# A nanobody against a bacterial plasmid stabilization protein

## The starting interface

The starting design is a nanobody that sets all three of its CDR loops against a bacterial plasmid stabilization protein.

Target sequence: MVQIKWLKSAKNDLKEIYDFVSLDSKRYAKFQIEKIQNKTEILKTGNIVGKKVSELDDENIREIFEGNYRIIYRIVSPEEIHIILIHHGARNLHNRAK

Starting nanobody: QVQLQESGGGLVQAGDSLRLSCAASGRTIFEYTMGWFRQAPGKEREFVAASGLKTYYADSVKGRFTISRNNAKNTVYLQMNSLKPEDTAVYYCVARRGSFLLYPGRPERYDYWGQGTQVTVSS

A model of the two together, with the target as the first chain:
């Protein structure tokens, strides 16, 4: 059974996503966060189910998707993975800086 | 945990280019939103640029400045072209863990700050 560790970077991303979606609906924000968390359970099987990320040339950095959210993880060992980032693939955060 | 060191500042003439570097240590920058703020004498800190999985620029520098990163060297860059006297400031490298950061232009969103490097643009 593969152990899943959520790094601070991914926990921060979940909180930012929750806060963003909560602008419209706190109930839906909670639901979305739970779907993202539940999706990572497929990684416990030990099978390599994710694809390499396009931003890096690293065989051990992989992604899976929950809707439009990329769940980026690192294969640390055969028994351990780290969830390192959660990213909205189509979302442009530039508009939020204004 | 992450430590940031800027370099590449200096005195240049209006219209010149300058490239700032920010070497990070302690953690890989891939896990961070990295950015640049600047502060001119007597003014508040001003957002310049940020880079996570996407990039963001202040309107005052868009088209002139380019933020980039080299994950293998654990280094972030700010390429500054067509410099103007109003670009004169201390430039700070900044970092926050994560890639999905609301309000990247707010200085309080960033937990780690470098020491700063002076850029002076004379006419």
């Amino acid at each position: 059974m593969v152990q899943i560790k959520w790094l601070k970077s991914a926990k921060n991303d979940l909180k930012e996503i929750y806060d963003f979606v909560s602008l419209d609906s706190k109930r839906y924000a909670k639901f979305q966060i739970e779907k993202i968390q539940n999706k990572t359970e497929i990684l416990k099987t030990g099978n390599i189910v994710g694809k390499k990320v396009s931003e890096l040339d690293d065989e051990n950095i992989r992604e899976i998707f929950e809707g439009n959210y990329r769940i980026i993880y690192r294969i640390v060992s055969p028994e351990e993975i780290h969830i390192i980032l959660i990213h909205h693939g189509a979302r442009n955060l530039h508009n939020r800086a204004k | 945990q992450v430590q940031l060191q800027e370099s590449g500042g200096g005195l240049v003439q209006a219209g010149d280019s300058l490239r700032l570097s920010c070497a990070a240590s302690g953690r890989t920058i891939f896990e961070y939103t990295m950015g640049w703020f600047r502060q001119a004498p007597g003014k508040e800190r001003e957002f310049v640029a940020a880079s996570g999985l996407k990039t963001y620029y202040a309107d005052s520098v868009k088209g002139r400045f380019t933020i980039s990163r080299n994950n293998a060297k654990n280094t972030v860059y700010l390429q500054m072209n067509s410099l103007k006297p109003e670009d004169t400031a201390v430039y700070y490298c900044v970092a926050r863990r994560g890639s999905f950061l609301l309000y990247p232009g707010r200085p309080e969103r960033y937990d780690y700050w470098g020491q700063g490097t002076q850029v002076t643009v004379s006419s």

Numbering runs sequentially along each chain and follows no antibody scheme. Every structure and outcome here is a computed prediction, with no laboratory measurement behind it.

In CDR1, F30 rests on a hydrophobic patch around the target's strands, and E31 forms a salt bridge with target R74. CDR2 lies near target H87 and H94. CDR3 follows the target's first helix, with S99 hydrogen bonding to target D13 and both R96 and R109 pairing with target E16.

Mutations are always in the binder and are made on the best design so far. A design is carried forward only if it beats that one.

## CDR1, CDR2 and the target's strands

Q: K54 in CDR2 touches target H87 and R91, while S99 in CDR3 hydrogen bonds to target D13 and rests on L85. What do K54R and S99Y together do to binding?

A: They are predicted to impair it severely. No reliable complex emerges. Tyrosine may be too large for the serine's site, though the two mutations cannot be judged separately.

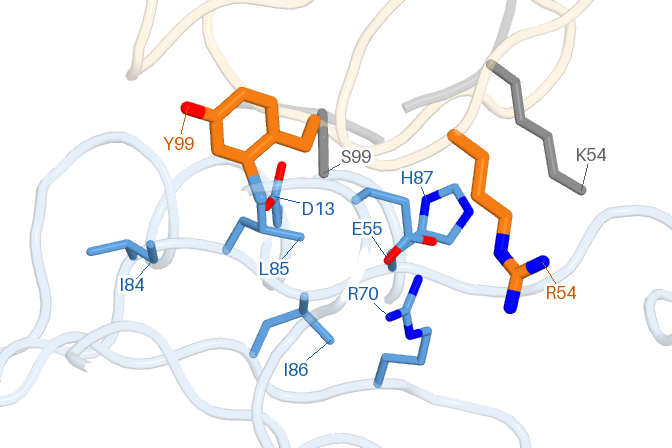
S99Y and K54R near target D13, L85 and H87, with old side chains gray, new ones orange and target residues blue. Each close-up shows one of several predicted models, with close polar atoms joined by dashes; only those that persist from model to model count as bonds in the text.

Q: F30 in CDR1 lies against target L56, I72, I84 and L85. Assume F30V is introduced. Is binding predicted to drop?

A: No, it is predicted to rise, and F30V is carried forward. V30 touches only target L56, but binder L53 now reaches target I72 and L85. Removing the ring probably lets CDR2 settle onto that patch.

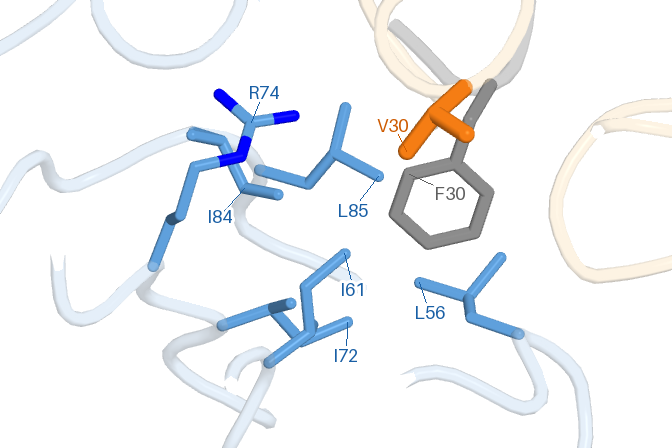
F30V beside target L56, I72, I84 and L85.

Q: E31 pairs with target R74, and Y103 in CDR3 touches target A97 and hydrogen bonds to its backbone. Would E31W with Y103L make the binder better?

A: Probably not; predicted binding is far worse, and the binder finds no convincing placement. Trading a salt bridge for a bulky ring could be responsible, as could losing the tyrosine.

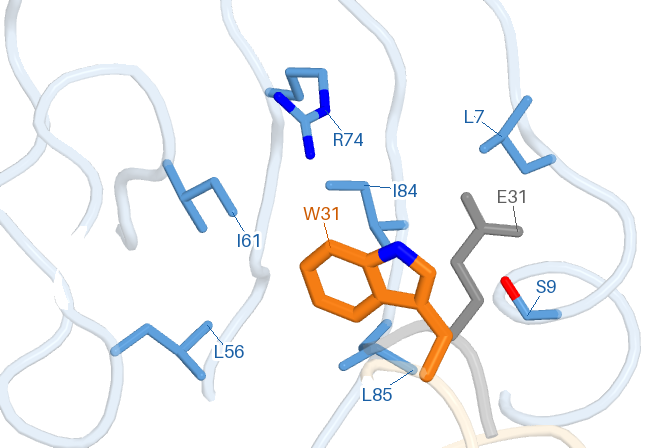
E31W near target S9, R74 and I84.

Q: L53 in CDR2 contacts target L56, I72, L85 and H87, and R109 in CDR3 pairs with target E16. For the L53F and R109E variant, which way does binding move?

A: Steeply downward in the prediction, with no dependable binding mode. E109 would face a like charge, and phenylalanine may crowd the leucine's site. Either could suffice.

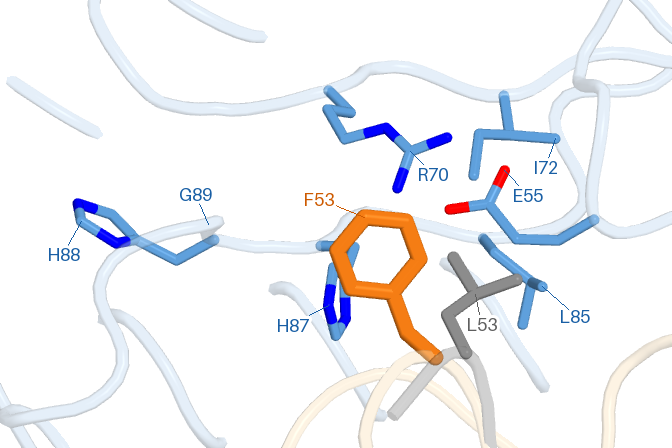
L53F laid onto the earlier design's pose, near target I72, L85 and H87.

Q: E31 pairs with target R74, Y103 bonds to the backbone of target A97, and L101 in CDR3 has no consistent partner. Would E31V, L101F and Y103F leave the design binding any differently?

A: Yes, it is predicted to bind more weakly. V31 touches target S9 and I84, F101 grazes E16, and F103 still rests on A97. The salt bridge and hydrogen bond are gone, and the added nonpolar contact apparently does not repay them.

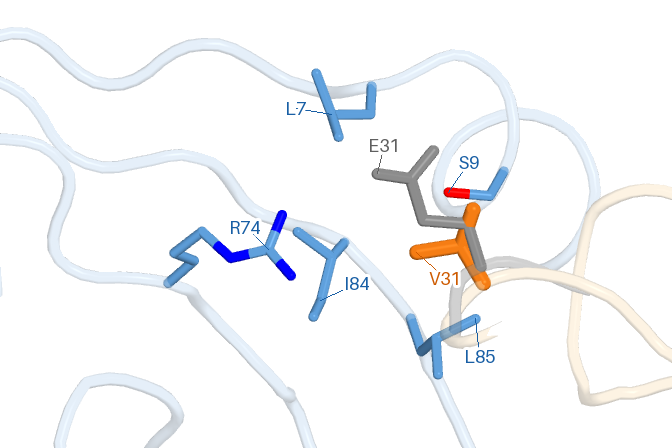
E31V near target S9, R74 and I84.

## CDR3 and the charged contacts

Q: Y56 in CDR2 rests on target H94. S99 hydrogen bonds to target D13 and the backbone of I86. What do Y56P and S99D do to binding?

A: They sharply impair predicted binding, leaving no credible pose. D99 would put a negative charge beside target D13, while proline could distort the edge of CDR2.

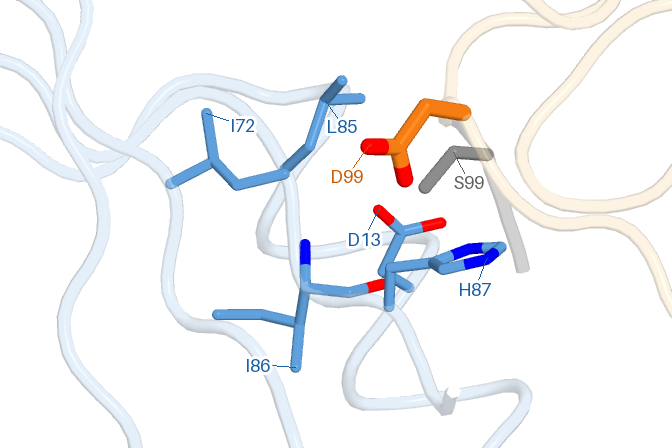
S99D laid onto the earlier design's pose, near target D13, I86 and H87.

Q: In CDR3, R96 and R109 pair with target E16, while R97 lies along target K8 and S9 and makes a backbone hydrogen bond to N12. Assume R96D, R97Y and R109K are introduced. Is binding predicted to drop?

A: Yes, and by a wide margin. The model cannot place the binder with confidence. Reversing a charge next to target E16 is a plausible cause, but none of the mutations is isolated.

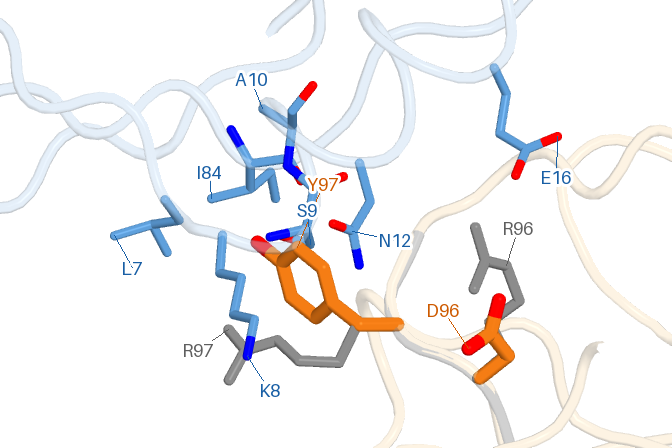
R97Y and R96D laid onto the earlier design's pose, near target K8, S9, N12 and E16.

Q: V30 touches target L56, and Y103 holds target A97. Would V30Q with Y103I make the binder better?

A: Probably not; it looks far worse, with no settled complex predicted. Glutamine brings a polar amide to a hydrophobic patch, and isoleucine lacks the tyrosine's ring and hydroxyl. Both may contribute.

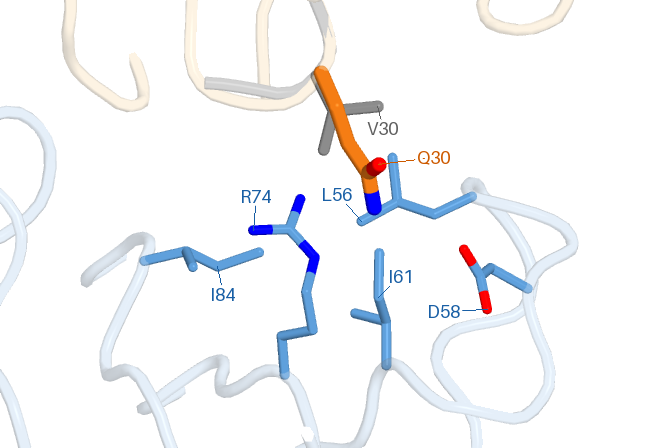
V30Q laid onto the earlier design's pose, near target L56, I61 and I84.

Q: L102 in CDR3 sits against target F20 and A97. For the L102K variant, which way does binding move?

A: Downward: predicted binding deteriorates. K102 only brushes target F20 and L23, and binder V30 shifts from target L56 to I61. This single mutation suggests that the surface around target F20 prefers a nonpolar partner.

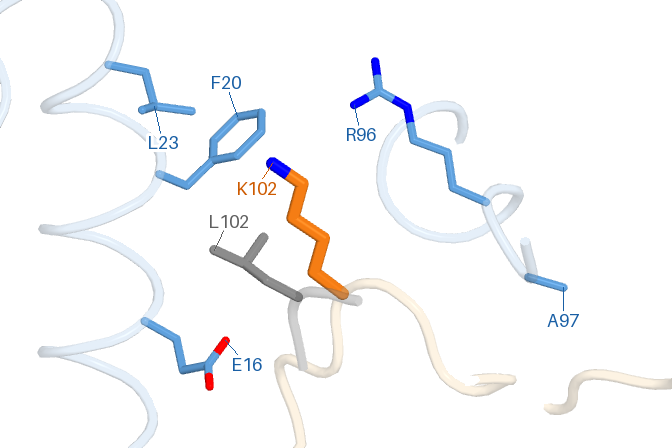
L102K near target F20, L23 and A97.

Q: E31 pairs with target R74, and R96 with target E16. Would E31D and R96K leave the design binding any differently?

A: Yes, it is expected to bind much more weakly, and no trustworthy pose remains. Both charges survive, but both side chains are shorter. Aspartate may fail to reach target R74, although this design cannot say which mutation matters.

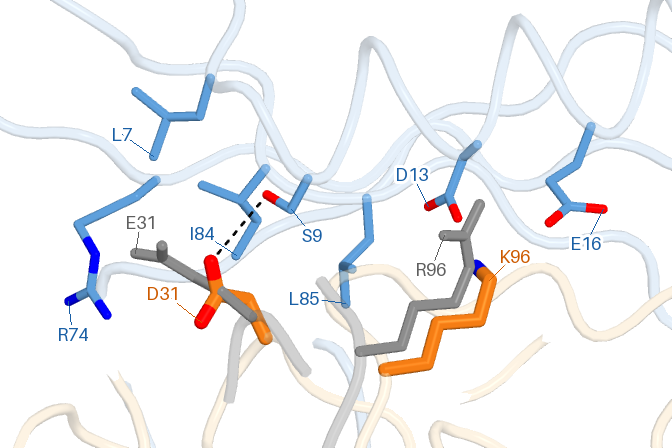
E31D and R96K near target R74 and E16.

## Around target H87 and the first helix

Q: K54 touches target H87, and L101 has no lasting contact. What do K54E and L101F do to binding?

A: They are predicted to enhance it, and both are carried forward. E54 touches target H87 and G89 and hydrogen bonds to H94. F101 meets target E16, and S99 gains a hydrogen bond to target H87. Glutamate can accept hydrogen bonds from histidines, which may suit this area, but the credit belongs to the pair of mutations.

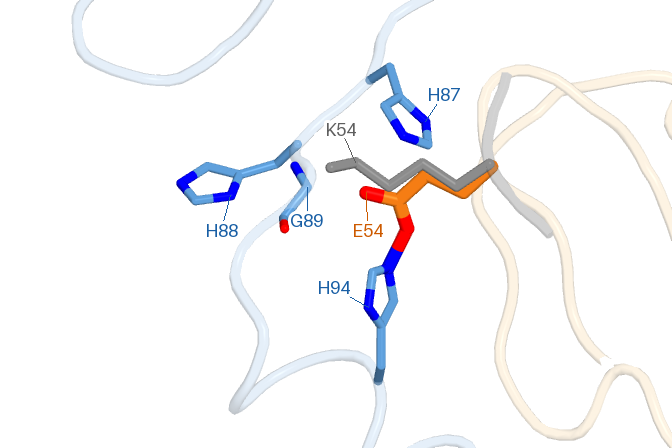
K54E near target H87, G89 and H94.

Q: G105 in CDR3 makes no regular contact with the target. Assume G105S is introduced. Is binding predicted to drop?

A: No, it is predicted to stay about level, so the mutation is not kept. S105 finds no steady partner either, which probably explains the lack of effect.

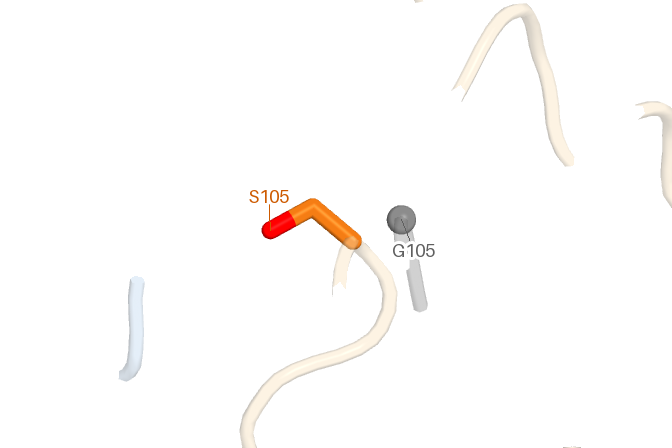
G105S, with no target residue close enough to be drawn.

Q: V30 now touches target I61. L102 rests on target F20 and A97 and makes a backbone hydrogen bond to E16. Would V30I with L102P make the binder better?

A: Probably not; predicted binding looks unchanged, and neither is kept. Both residues keep their nonpolar contacts, which may be what these positions chiefly need. Proline cannot donate the backbone hydrogen bond, and the links from E31 to target R74 and from S99 to target H87 also disappear. The contacts do not explain why this costs so little.

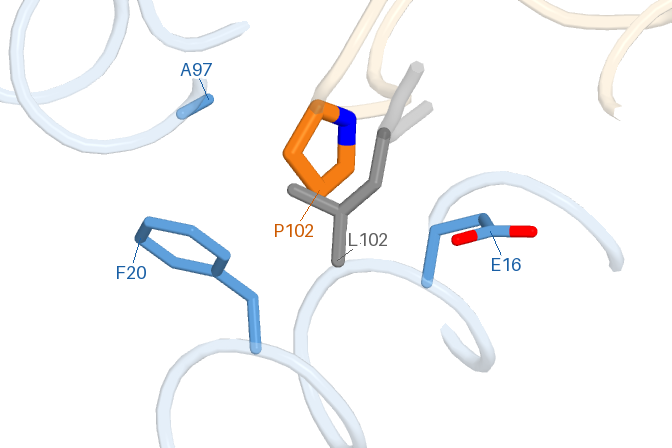
L102P near target E16, F20 and A97.

Q: E54 engages target H87, G89 and H94, and R96 pairs with target E16. F100 in CDR3 lies against target E16, I17, F20 and L93, with a backbone hydrogen bond to D13. For the E54L, R96L and F100R variant, which way does binding move?

A: Far downward in the prediction, with no reliable docking. The leucines cannot make the polar links they replace, and arginine brings charge into a largely hydrophobic site. Any of these could contribute.

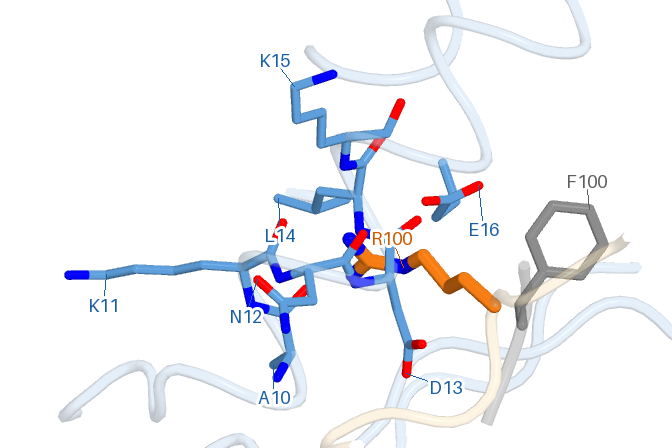
F100R laid onto the earlier design's pose, near target N12, D13 and E16.

Q: S99 hydrogen bonds to target D13, H87 and the backbone of I86, while F100 covers target I17, F20 and L93. Would S99I and F100M leave the design binding any differently?

A: Yes, predicted binding is far weaker, and the pose becomes uncertain. Methionine stays hydrophobic, whereas isoleucine has no hydroxyl. That makes S99I the likelier cause, though it is not isolated here.

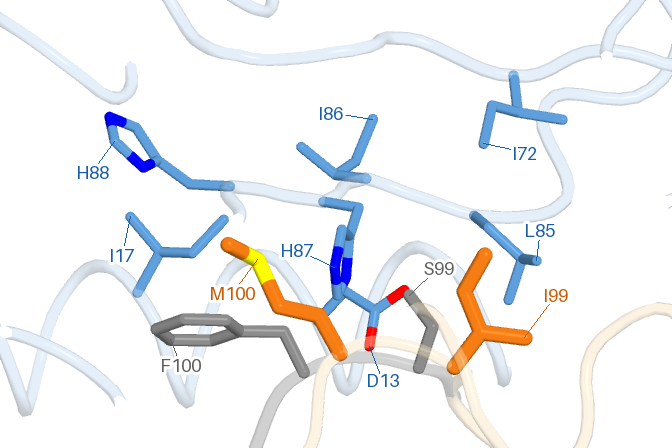
F100M and S99I laid onto the earlier design's pose, near target D13, I17, I86 and H87.

Q: S99 sits among target D13, L85, I86 and H87, hydrogen bonding to all but L85. What does S99V alone do to binding?

A: It is predicted to impair binding greatly, and no convincing complex forms. Even a modestly larger, nonpolar side chain is enough. Together with the tyrosine, aspartate and isoleucine designs, this suggests a tight site that needs a small, neutral hydroxyl.

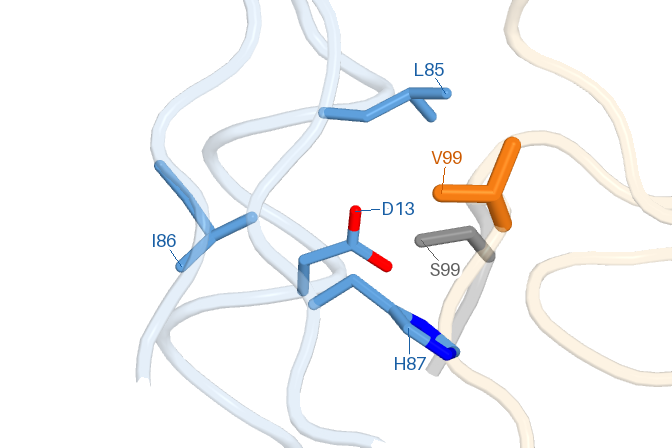
S99V laid onto the earlier design's pose, near target D13, L85, I86 and H87.

## The CDR3 loop and its neighbors

Q: R96 pairs with target E16, F100 lies against target E16, I17, F20 and L93, and G105 has no steady partner. Assume R96K, F100G and G105S are introduced. Is binding predicted to drop?

A: No, it is predicted to rise, and all three are carried forward. K96 keeps the salt bridge, G100 only skims target D13, and S105 hydrogen bonds to the backbone of target K98. F101 leaves target E16 for I17 and H87. E54 gains a hydrogen bond to target H87 as S99 loses its own, and L53 parts from target L85.

Glycine may let the loop rearrange so that F101 takes over part of the vacated site. G105S was neutral alone, so the gain seems to need at least one of its companions. Lysine's fit here also casts more suspicion on E31D in their earlier pairing.

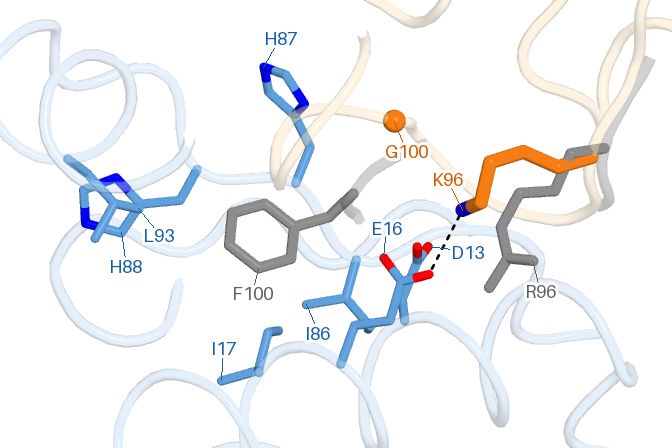
F100G and R96K near target D13, E16, I17 and H87.

Q: E31 pairs with target R74. Y103 now rests on target F20 and A97, with a hydrogen bond between its backbone and that of A97. Would E31V with Y103G make the binder better?

A: Probably not; predicted binding is worse. V31 again trades the salt bridge for contact with target S9 and I84, and G103 hardly reaches A97. L102 also loses target A97, while L53 shifts from target E55 to L85. Losing the ring probably loosens this part of CDR3, though E31V may share the cost.

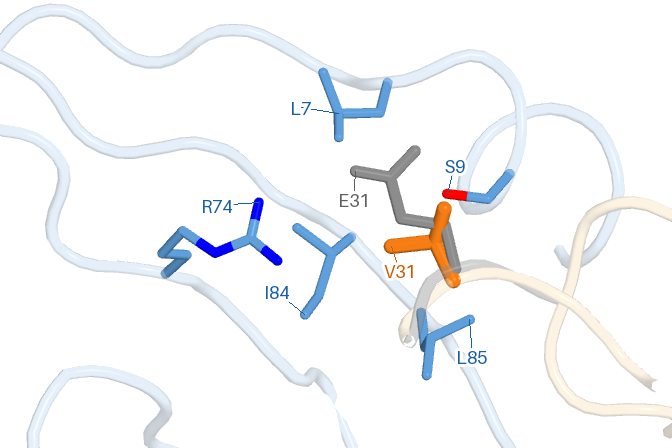
E31V beside target S9, R74 and I84.

Q: L53 fits among target E55, I72 and H87. For the L53W variant, which way does binding move?

A: Sharply downward, according to the prediction. W53 retains only target H87, E54 loses its hold on that histidine, and S99 leaves target L85. New contacts from F101 to target E16 and F20, and from the L102 backbone to E16, do not compensate. Tryptophan seems too bulky here, consistent with the earlier design containing L53F.

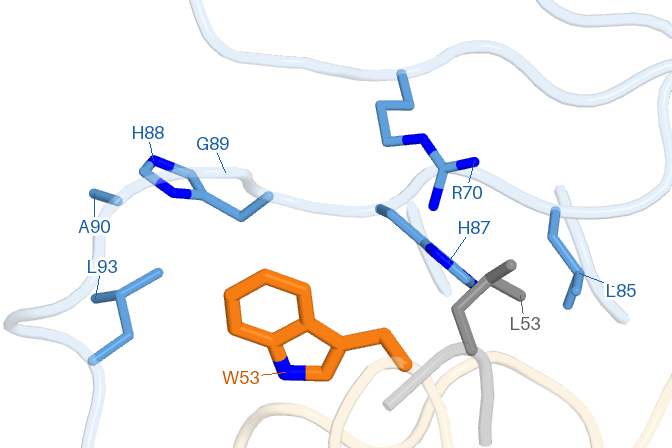
L53W near target L85, H87 and G89.

## What this target wants

The best design overall carries F30V, K54E, R96K, F100G, L101F and G105S. It is predicted to bind far better than the start, with a confidently modelled interface.

Final nanobody: QVQLQESGGGLVQAGDSLRLSCAASGRTIVEYTMGWFRQAPGKEREFVAASGLETYYADSVKGRFTISRNNAKNTVYLQMNSLKPEDTAVYYCVAKRGSGFLYPSRPERYDYWGQGTQVTVSS

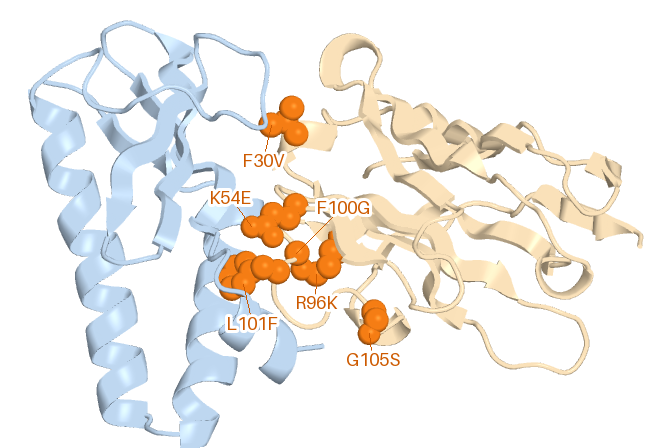
The whole final complex, with the target pale blue, the binder pale orange and the side chains that differ from the start as orange spheres.

The predictions favor serine at binder position 99, hydrogen bonding to target D13 and the backbone of I86. Along the target's strands they favor moderate aliphatic side chains: valine or perhaps isoleucine at 30, and leucine at 53.

In CDR3, they favor nonpolar cover for target I17, F20, L93 and A97, supplied by F101, L102 and Y103, with glycine at 100 and serine at 105 in that combination. Around this core they favor positive residues at 96 and 109 facing target E16, glutamate at 31 facing target R74, and glutamate at 54 beside target H87. Y56 on target H94 and R97 along target K8 and S9 also persist. These wider preferences are less certain because they come from designs with several mutations.

The clearest things to avoid, on the predictions, are replacing S99, placing large rings at 30 or 53, and putting lysine at 102. Acidic residues facing target D13 or E16 also look unfavorable.